Side-chain swaps in an antibody Fv against a bacterial pleckstrin homology domain

An arginine flanked by glycines marks the binding site, presenting a long, positively charged side chain amid backbone that is open to hydrogen bonding. The target is a bacterial pleckstrin homology domain-containing protein from Humibacillus sp. DSM 29435, of which the sequence shown may be one domain. All structures and effects on binding described here come from computer prediction, and none has been measured in a laboratory.

Target sequence: MDRVGDVLTDDEDLVAIVATFQRLIAVTSRRLLLLEKSGDYSVIRNNQISSIEVSDGRGQEKFLKIYFGGGLSRTISVPGKRQATAIVSAAAR

Starting Fv sequences: VH: QVQLVQSGSELKKPGASVKVSCKASGYTFTDHAIHWVRQAPGQGLEWMGWIQTLFGYPTYADDFKGRFVFSLDTSVSTAYLQISSLKAEDTAVYYCARPESRDRPLQYWGQGTLVTVSS VL: DIVMTQSPLSLPVTPGEPASISCKSSQSLLQSVDNKNYLAWYLQKPGQSPQLLIYWASNRESGVPDRFSGSGSGTDFTLKISRVEAEDVGVYYCKQDKDDQAFGQGTKLEIK

Structure prediction before any mutation:
């Protein structure tokens, strides 16, 4: 929980947190944060996202393919529909 | 070899709090989620949610958002269930459980902890 | 929310006879990506924790006797016990793992 608070700026609101099996994904008013086991994190700024494609994986797993400007994309996995919906909903603005 | 050992039974009054422990052994604790399941006396099993053990982040089933808190102490490979503002209807056996692997169902179960809430 | 409905809720059986328990889900439990039904069966013997019997609708967990078998797909599932033994007494639960988790109400198997 508080690992997310450590990386937020003062003017940034936490919108959603979802847990995966190997990382924590936070959606804020400004960005998506992908926190790794190592303590490293990746950032995707909300205003860089053009669309998100949701597809099924095995079991409950969902894949989110996040498209950026310039034809670039990144795929993340989440453990289920609840987590996928939370990310898509939070990132819609 | 995988083993989940829970704390002993609790007798509490309404309005009190309780903290049930679930100590894991026989595997790397942070590799697998811990789930919590409730069983009221004479009733069926109710899935309460799970906690991701790498970051200690909980997910609660809708009926268990509020007075129920999942937490961890990874230094002793232990998951906790805390229930605040106890009510008579919280009287139940509480189980911790772990899946065999990510896509498999709950295979390893603690022995259960009876929490009795009585005035 | 996926609702799981078991029938019967009580099942008295003469030892040596077969038993059959039905479990129905309000939505399909089939994941087309891996072609598996995310349905499990558990037995809770008196005074014990639940034990896993069947995963993915039809796969027996290691150590479970072969008199237990699971079948079904989509929304309709069945657990069969070919010859009930005294040690099979307890409450049987189906559980879905397709969207969060949810148990059926349980079926109490008793020796009559």

Binder residues carry the prefix HC (heavy chain) or LC (light chain), and unprefixed residues belong to the target. Numbering is sequential along each chain rather than by an antibody scheme.

In the starting design, CDR-H2 covers a largely nonpolar patch that includes Ile17, Ala19 and Leu24. CDR-L1, CDR-L3 and CDR-H3 meet the stretch from Asp56 to Glu61, which holds the glycine-flanked Arg58, and acidic binder residues also reach the helical Arg82. Each trial is compared with the working design, the best one up to that point.

Trial 1. LC Val33Ser is predicted to weaken binding sharply. In CDR-L1, the valine rests against Asp56 and Gly57, whereas the serine variant cannot be placed on the target with confidence. Glycine leaves the backbone accessible to a short, branched side chain, and a smaller, polar serine probably covers it poorly. The valine stays.

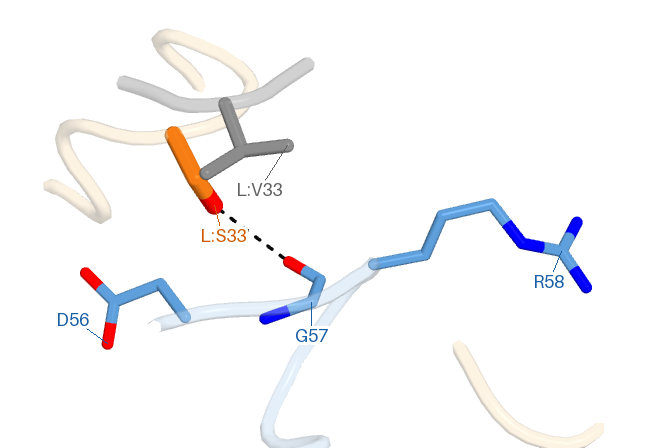
LC Val33Ser near Asp56, Gly57 and Arg58, with the old side chain in gray, the new one in orange and target residues in blue. Throughout, dashed lines are the polar contacts of just the one model drawn; the discussion ignores those that don't recur across predictions.

Trial 2. For HC Arg102Gly, the predicted effect is strongly negative. This CDR-H3 arginine lies against Phe21 and forms a salt bridge with Glu61; with glycine, no reliable binding arrangement emerges. The swap removes the side chain and also frees the backbone, so the cost could come from lost contact, a looser loop or both. It is discarded.

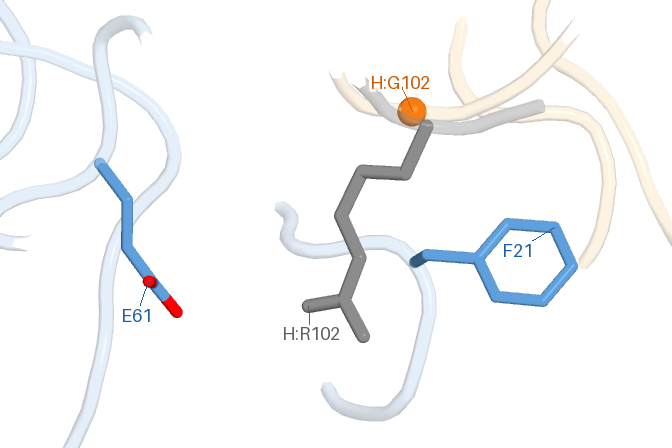
HC Arg102Gly with target Phe21 and Glu61.

Trial 3. HC Tyr57Gly is predicted to impair binding severely. From CDR-H2, the tyrosine covers Met1, Ile17, Ala19 and Leu24 and hydrogen-bonds to the Ile17 backbone. The position of the glycine variant on the target is uncertain. Removing the side chain presumably leaves this hydrophobic patch uncovered, and the working design remains as it was.

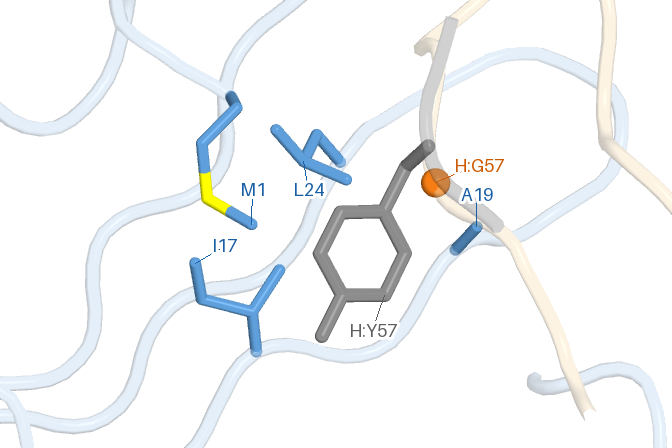
HC Tyr57Gly, laid onto the earlier design's pose, with Met1, Ile17, Ala19 and Leu24.

Trial 4. The predicted effect of HC Trp50Val is negative and large. The CDR-H2 tryptophan sits against Pro79, and the valine variant yields no dependable complex. Proline rings associate well with aromatic faces, and valine is probably too short to supply an equivalent surface. The tryptophan is kept.

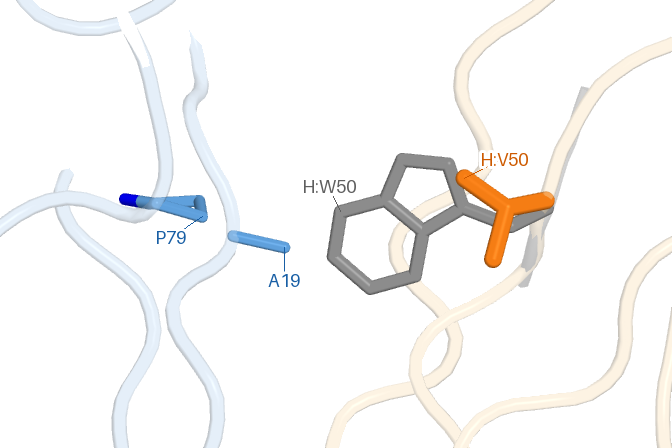
HC Trp50Val, superposed on the earlier design's pose, with Ala19 and Pro79.

Trial 5. LC Asp100Glu leaves predicted binding about the same. Both acids at this CDR-L3 position form a salt bridge with Arg82 and hydrogen-bond to Gln60 through their own backbone. The variant also gains a hydrogen bond from the HC Tyr60 backbone to Arg82, without evident benefit. The flexible arginine seems to accommodate either length of acid, and the aspartate remains.

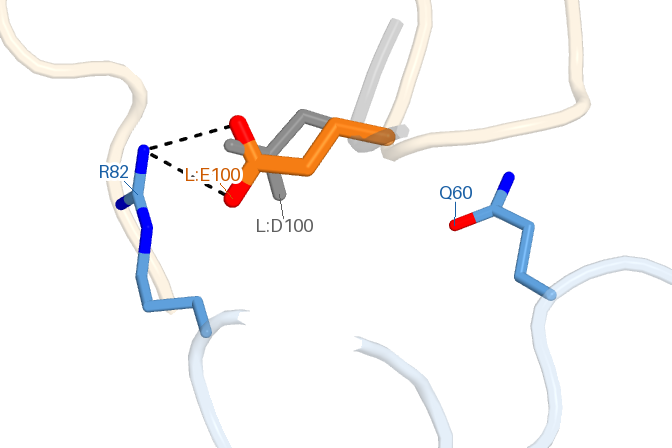
LC Asp100Glu with target Gln60 and Arg82.

Trial 6. LC Val33Leu is predicted to weaken binding greatly. Where the valine fits against Asp56 and Gly57, leucine leaves the placement of the Fv unresolved. Leucine is hydrophobic too, but it is longer and branches farther from the backbone. Together with the serine result, this suggests a need for valine's particular size and shape, and the swap is dropped.

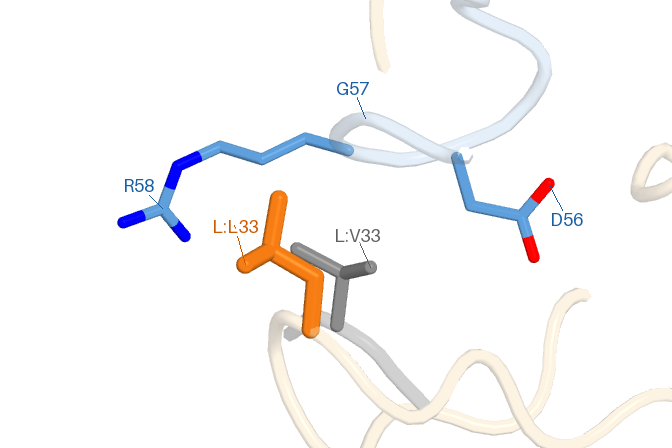
LC Val33Leu beside Asp56, Gly57 and Arg58.

Trial 7. With LC Asp34Ile, the predicted effect is heavily negative. The CDR-L1 aspartate lies along Arg58 and forms a salt bridge with it, while the isoleucine variant has no trustworthy bound structure. A bulky nonpolar group is probably a poor neighbor for the charged arginine, although a change in loop shape could also contribute. The aspartate is retained.

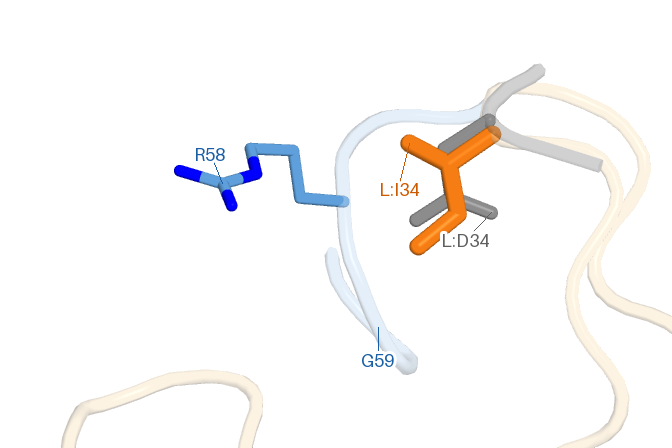
LC Asp34Ile with target Arg58 and Gly59.

Trial 8. HC Asp103Asn has an essentially neutral predicted effect. In CDR-H3, the aspartate forms a salt bridge with Arg58; the similarly sized but uncharged asparagine gives this up and touches Gly59. The bridge therefore appears dispensable, perhaps because the new contact compensates or because LC Asp34 is also available to the arginine. The working design is unchanged.

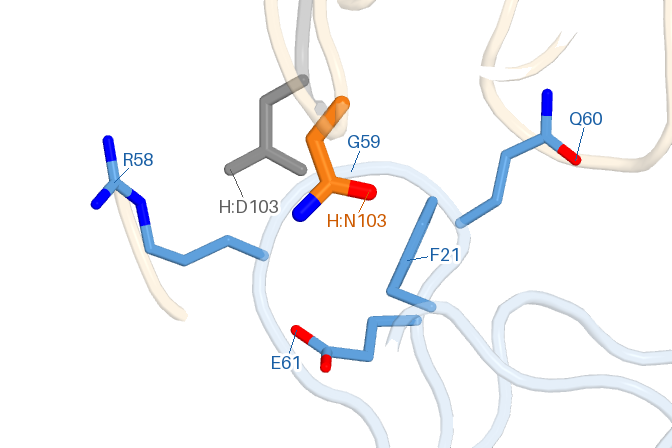
HC Asp103Asn among Phe21, Arg58, Gly59, Gln60 and Glu61.

Trial 9. HC Phe55Trp is predicted to strengthen binding. The CDR-H2 phenylalanine contacts Arg3, Arg23, Leu24 and Leu35. Tryptophan keeps Arg23 and Leu24 but exchanges the others for Ala19, Glu36 and Lys37. Its broader ring plausibly fits better on a surface that combines nonpolar residues with the hydrocarbon stems of charged ones. The swap enters the working design.

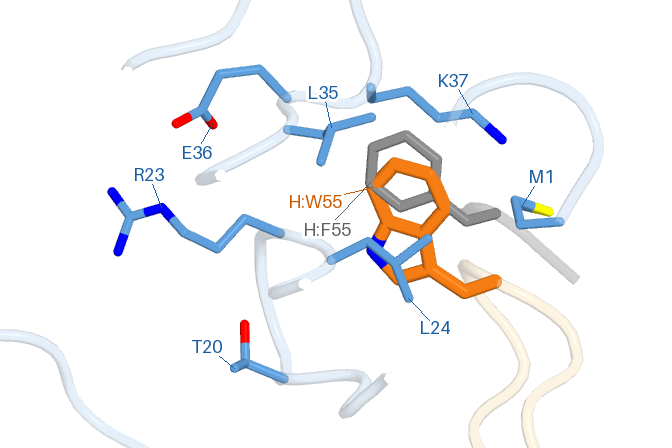
HC Phe55Trp with Thr20, Arg23, Leu24, Leu35, Glu36 and Lys37.

Trial 10. LC Tyr38His is predicted to impair binding markedly. The CDR-L1 tyrosine lies against Gly59 and hydrogen-bonds to its backbone, and with histidine the modelled complex becomes unreliable. Histidine can also form hydrogen bonds, but its shorter ring system may not reach as far as the tyrosine hydroxyl. The swap is not adopted.

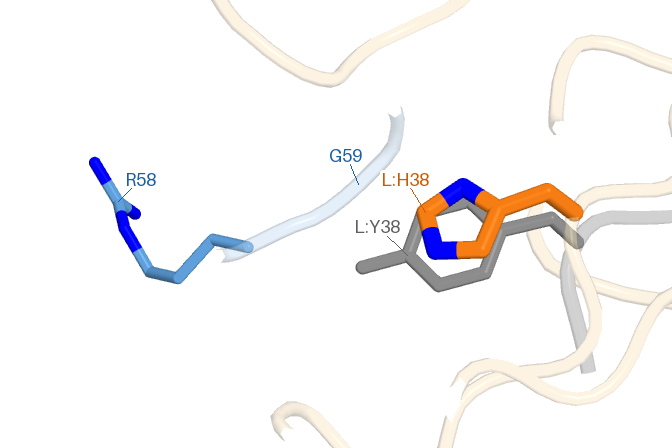
LC Tyr38His next to Arg58 and Gly59.

Trial 11. Predicted binding is virtually unchanged by LC Asp97Ser. Aspartate and serine at this CDR-L3 position both hydrogen-bond to Gln60 through their main chain, which likely explains why the side-chain charge matters little. Elsewhere, HC Trp55 picks up a contact with Leu35, to no clear advantage. The working design keeps the aspartate.

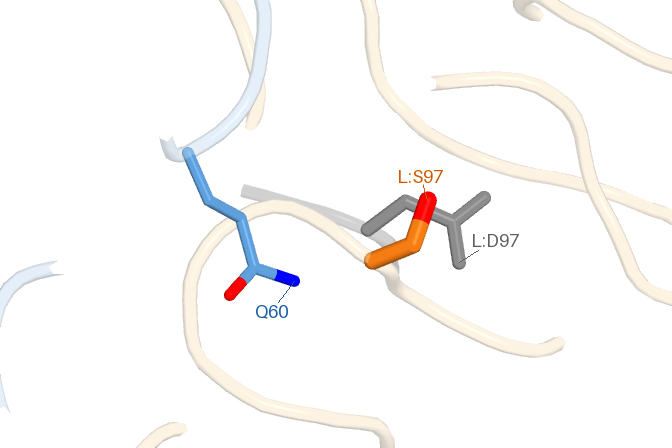
LC Asp97Ser with target Gln60.

Trial 12. For LC Lys98Leu, the predicted effect is negative by a wide margin. The CDR-L3 lysine only grazes Gln60, whereas leucine settles against Gly59. HC Gln52 gains contact with Phe21 and HC Trp55 bonds to the Thr20 backbone, but the hydrogen bond between the LC Asp100 backbone and Gln60 disappears. Leucine may disturb how the loop is seated, though the contacts do not fully explain so large a loss. The lysine stays.

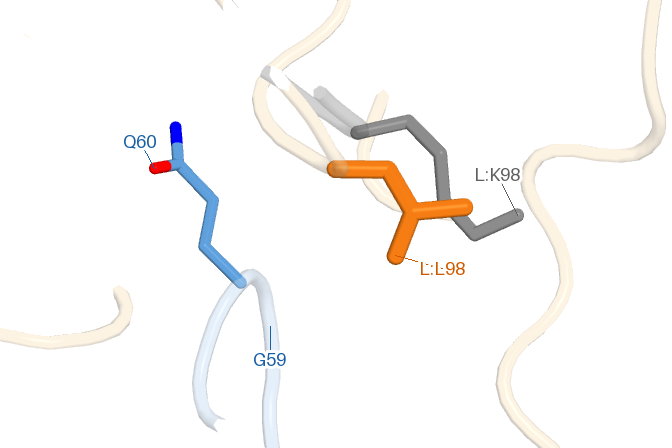
LC Lys98Leu near Gly59 and Gln60.

Trial 13. HC Trp50Val, now in the presence of HC Trp55, is predicted to weaken binding, though less drastically than in trial 4. The contact with Pro79 is lost, and valine finds no lasting partner on the target. The hydrogen bond from HC Gln52 to the Thr20 backbone also goes, while HC Trp55 gains one there and leaves Glu36. Both trials suggest that the large ring helps seat CDR-H2, and it is again retained.

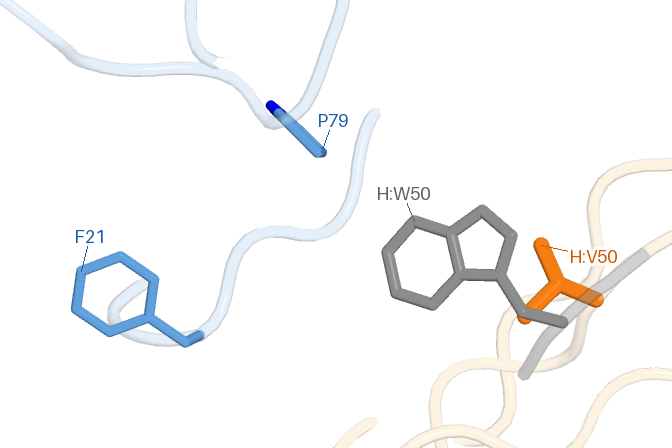
HC Trp50Val with target Phe21 and Pro79.

Trial 14. The predicted effect of HC Arg102Trp is positive. In the current working design, the arginine touches Phe21 but no longer has its salt bridge with Glu61. Tryptophan instead lies against Arg58 and Glu61, and HC Trp55 gains a hydrogen bond to the Thr20 backbone. An indole ring suits contact with arginine, and exchanging a flexible side chain for a stiffer one may also help. The swap is carried forward.

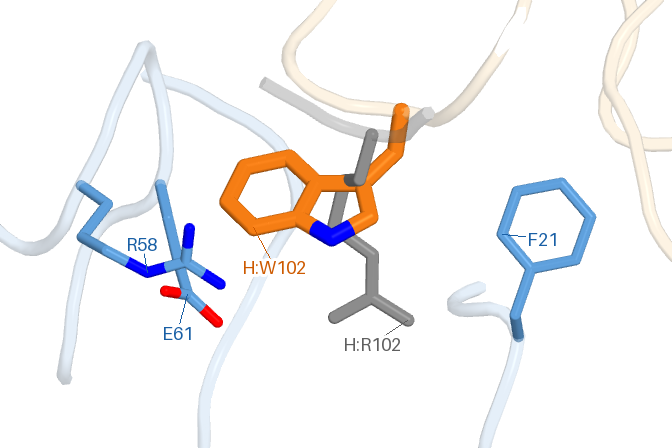
HC Arg102Trp with Phe21, Arg58 and Glu61.

Trial 15. HC Tyr57Ile is predicted to improve binding. The tyrosine, by now hydrogen-bonded to the Met1 backbone, covers Met1, Ile17, Ala19 and Leu24. Isoleucine covers the same residues without the hydrogen bond. Read alongside the glycine result, this suggests that the patch needs hydrophobic bulk, and that a compact aliphatic group fits it better than a polar-tipped ring. The isoleucine joins the working design.

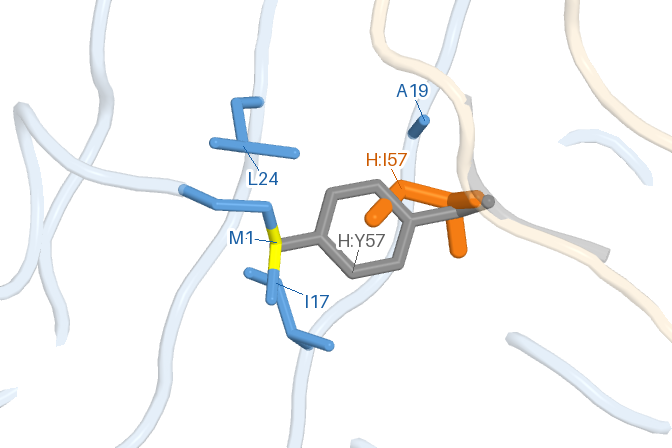
HC Tyr57Ile against Met1, Ile17, Ala19 and Leu24.

Trial 16. LC Asp100Asn is predicted to weaken binding drastically. The aspartate pairs with Arg82 and bonds through its backbone to Gln60, while the asparagine variant cannot be positioned with any certainty. Asparagine preserves the size but removes the charge. Since glutamate is tolerated, the negative charge appears to be what matters here, in contrast to HC Asp103. The swap is set aside.

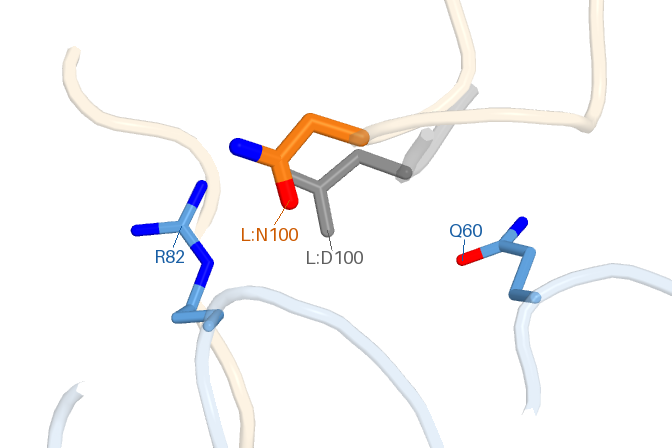
LC Asp100Asn, overlaid on the earlier design's pose, with Gln60 and Arg82.

Trial 17. HC Trp102Pro makes no appreciable difference to predicted binding. Tryptophan contacts Arg58 and Glu61, whereas proline has no persistent contact with the target, and LC Gln31 also loses touch with Arg58. The contacts do not explain this tolerance. Proline may compensate by stiffening CDR-H3, which would fit the poor result with flexible glycine, although that trial used the starting design. The tryptophan remains.

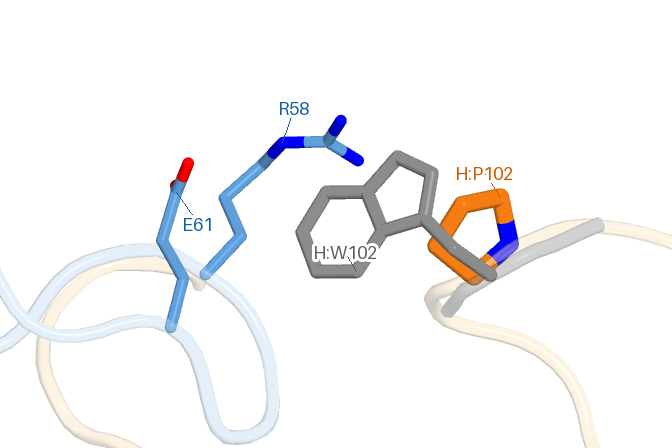
HC Trp102Pro with target Arg58 and Glu61.

The best design overall is the one from trial 15, carrying HC Phe55Trp + Tyr57Ile + Arg102Trp. Its modelled interface is confident, and it is predicted to bind far better than the starting design.

Final Fv sequences: VH: QVQLVQSGSELKKPGASVKVSCKASGYTFTDHAIHWVRQAPGQGLEWMGWIQTLWGIPTYADDFKGRFVFSLDTSVSTAYLQISSLKAEDTAVYYCARPESWDRPLQYWGQGTLVTVSS VL: DIVMTQSPLSLPVTPGEPASISCKSSQSLLQSVDNKNYLAWYLQKPGQSPQLLIYWASNRESGVPDRFSGSGSGTDFTLKISRVEAEDVGVYYCKQDKDDQAFGQGTKLEIK

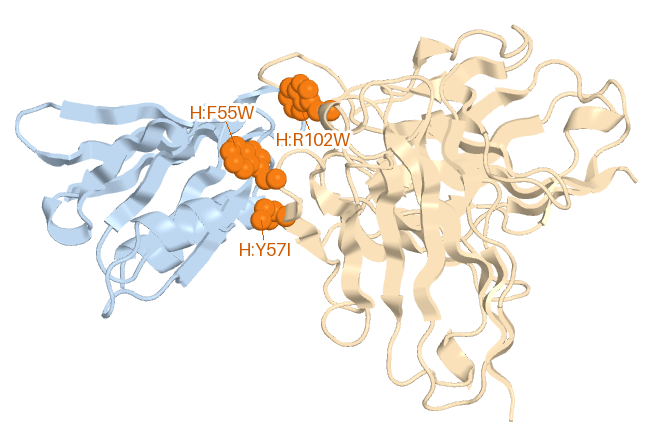
The whole final complex, with the target in pale blue, the binder in pale orange and the side chains that differ from the start as orange spheres.

Against this target, the predictions favor hydrophobic coverage from CDR-H2. That means a broad aromatic ring at HC 55 over Ala19, Arg23, Leu24 and Lys37, a branched aliphatic side chain at HC 57 over Met1, Ile17, Ala19 and Leu24, and tryptophan at HC 50 against Pro79. At HC 102, they favor tryptophan beside Arg58 and Glu61, with proline about equal, so direct contact there seems optional.

On the light chain, the predictions favor close fit and selected charges: valine at LC 33 against Asp56 and Gly57, aspartate at LC 34 beside Arg58 (although the final model shows contact without a salt bridge), tyrosine at LC 38 for the Gly59 backbone, and either acid at LC 100 for Arg82. The charges at HC 103 and LC 97 appear expendable. The swaps to avoid are glycine at HC 57 or HC 102, valine at HC 50, serine or leucine at LC 33, isoleucine at LC 34, histidine at LC 38, leucine in place of LC Lys98, and loss of the negative charge at LC 100.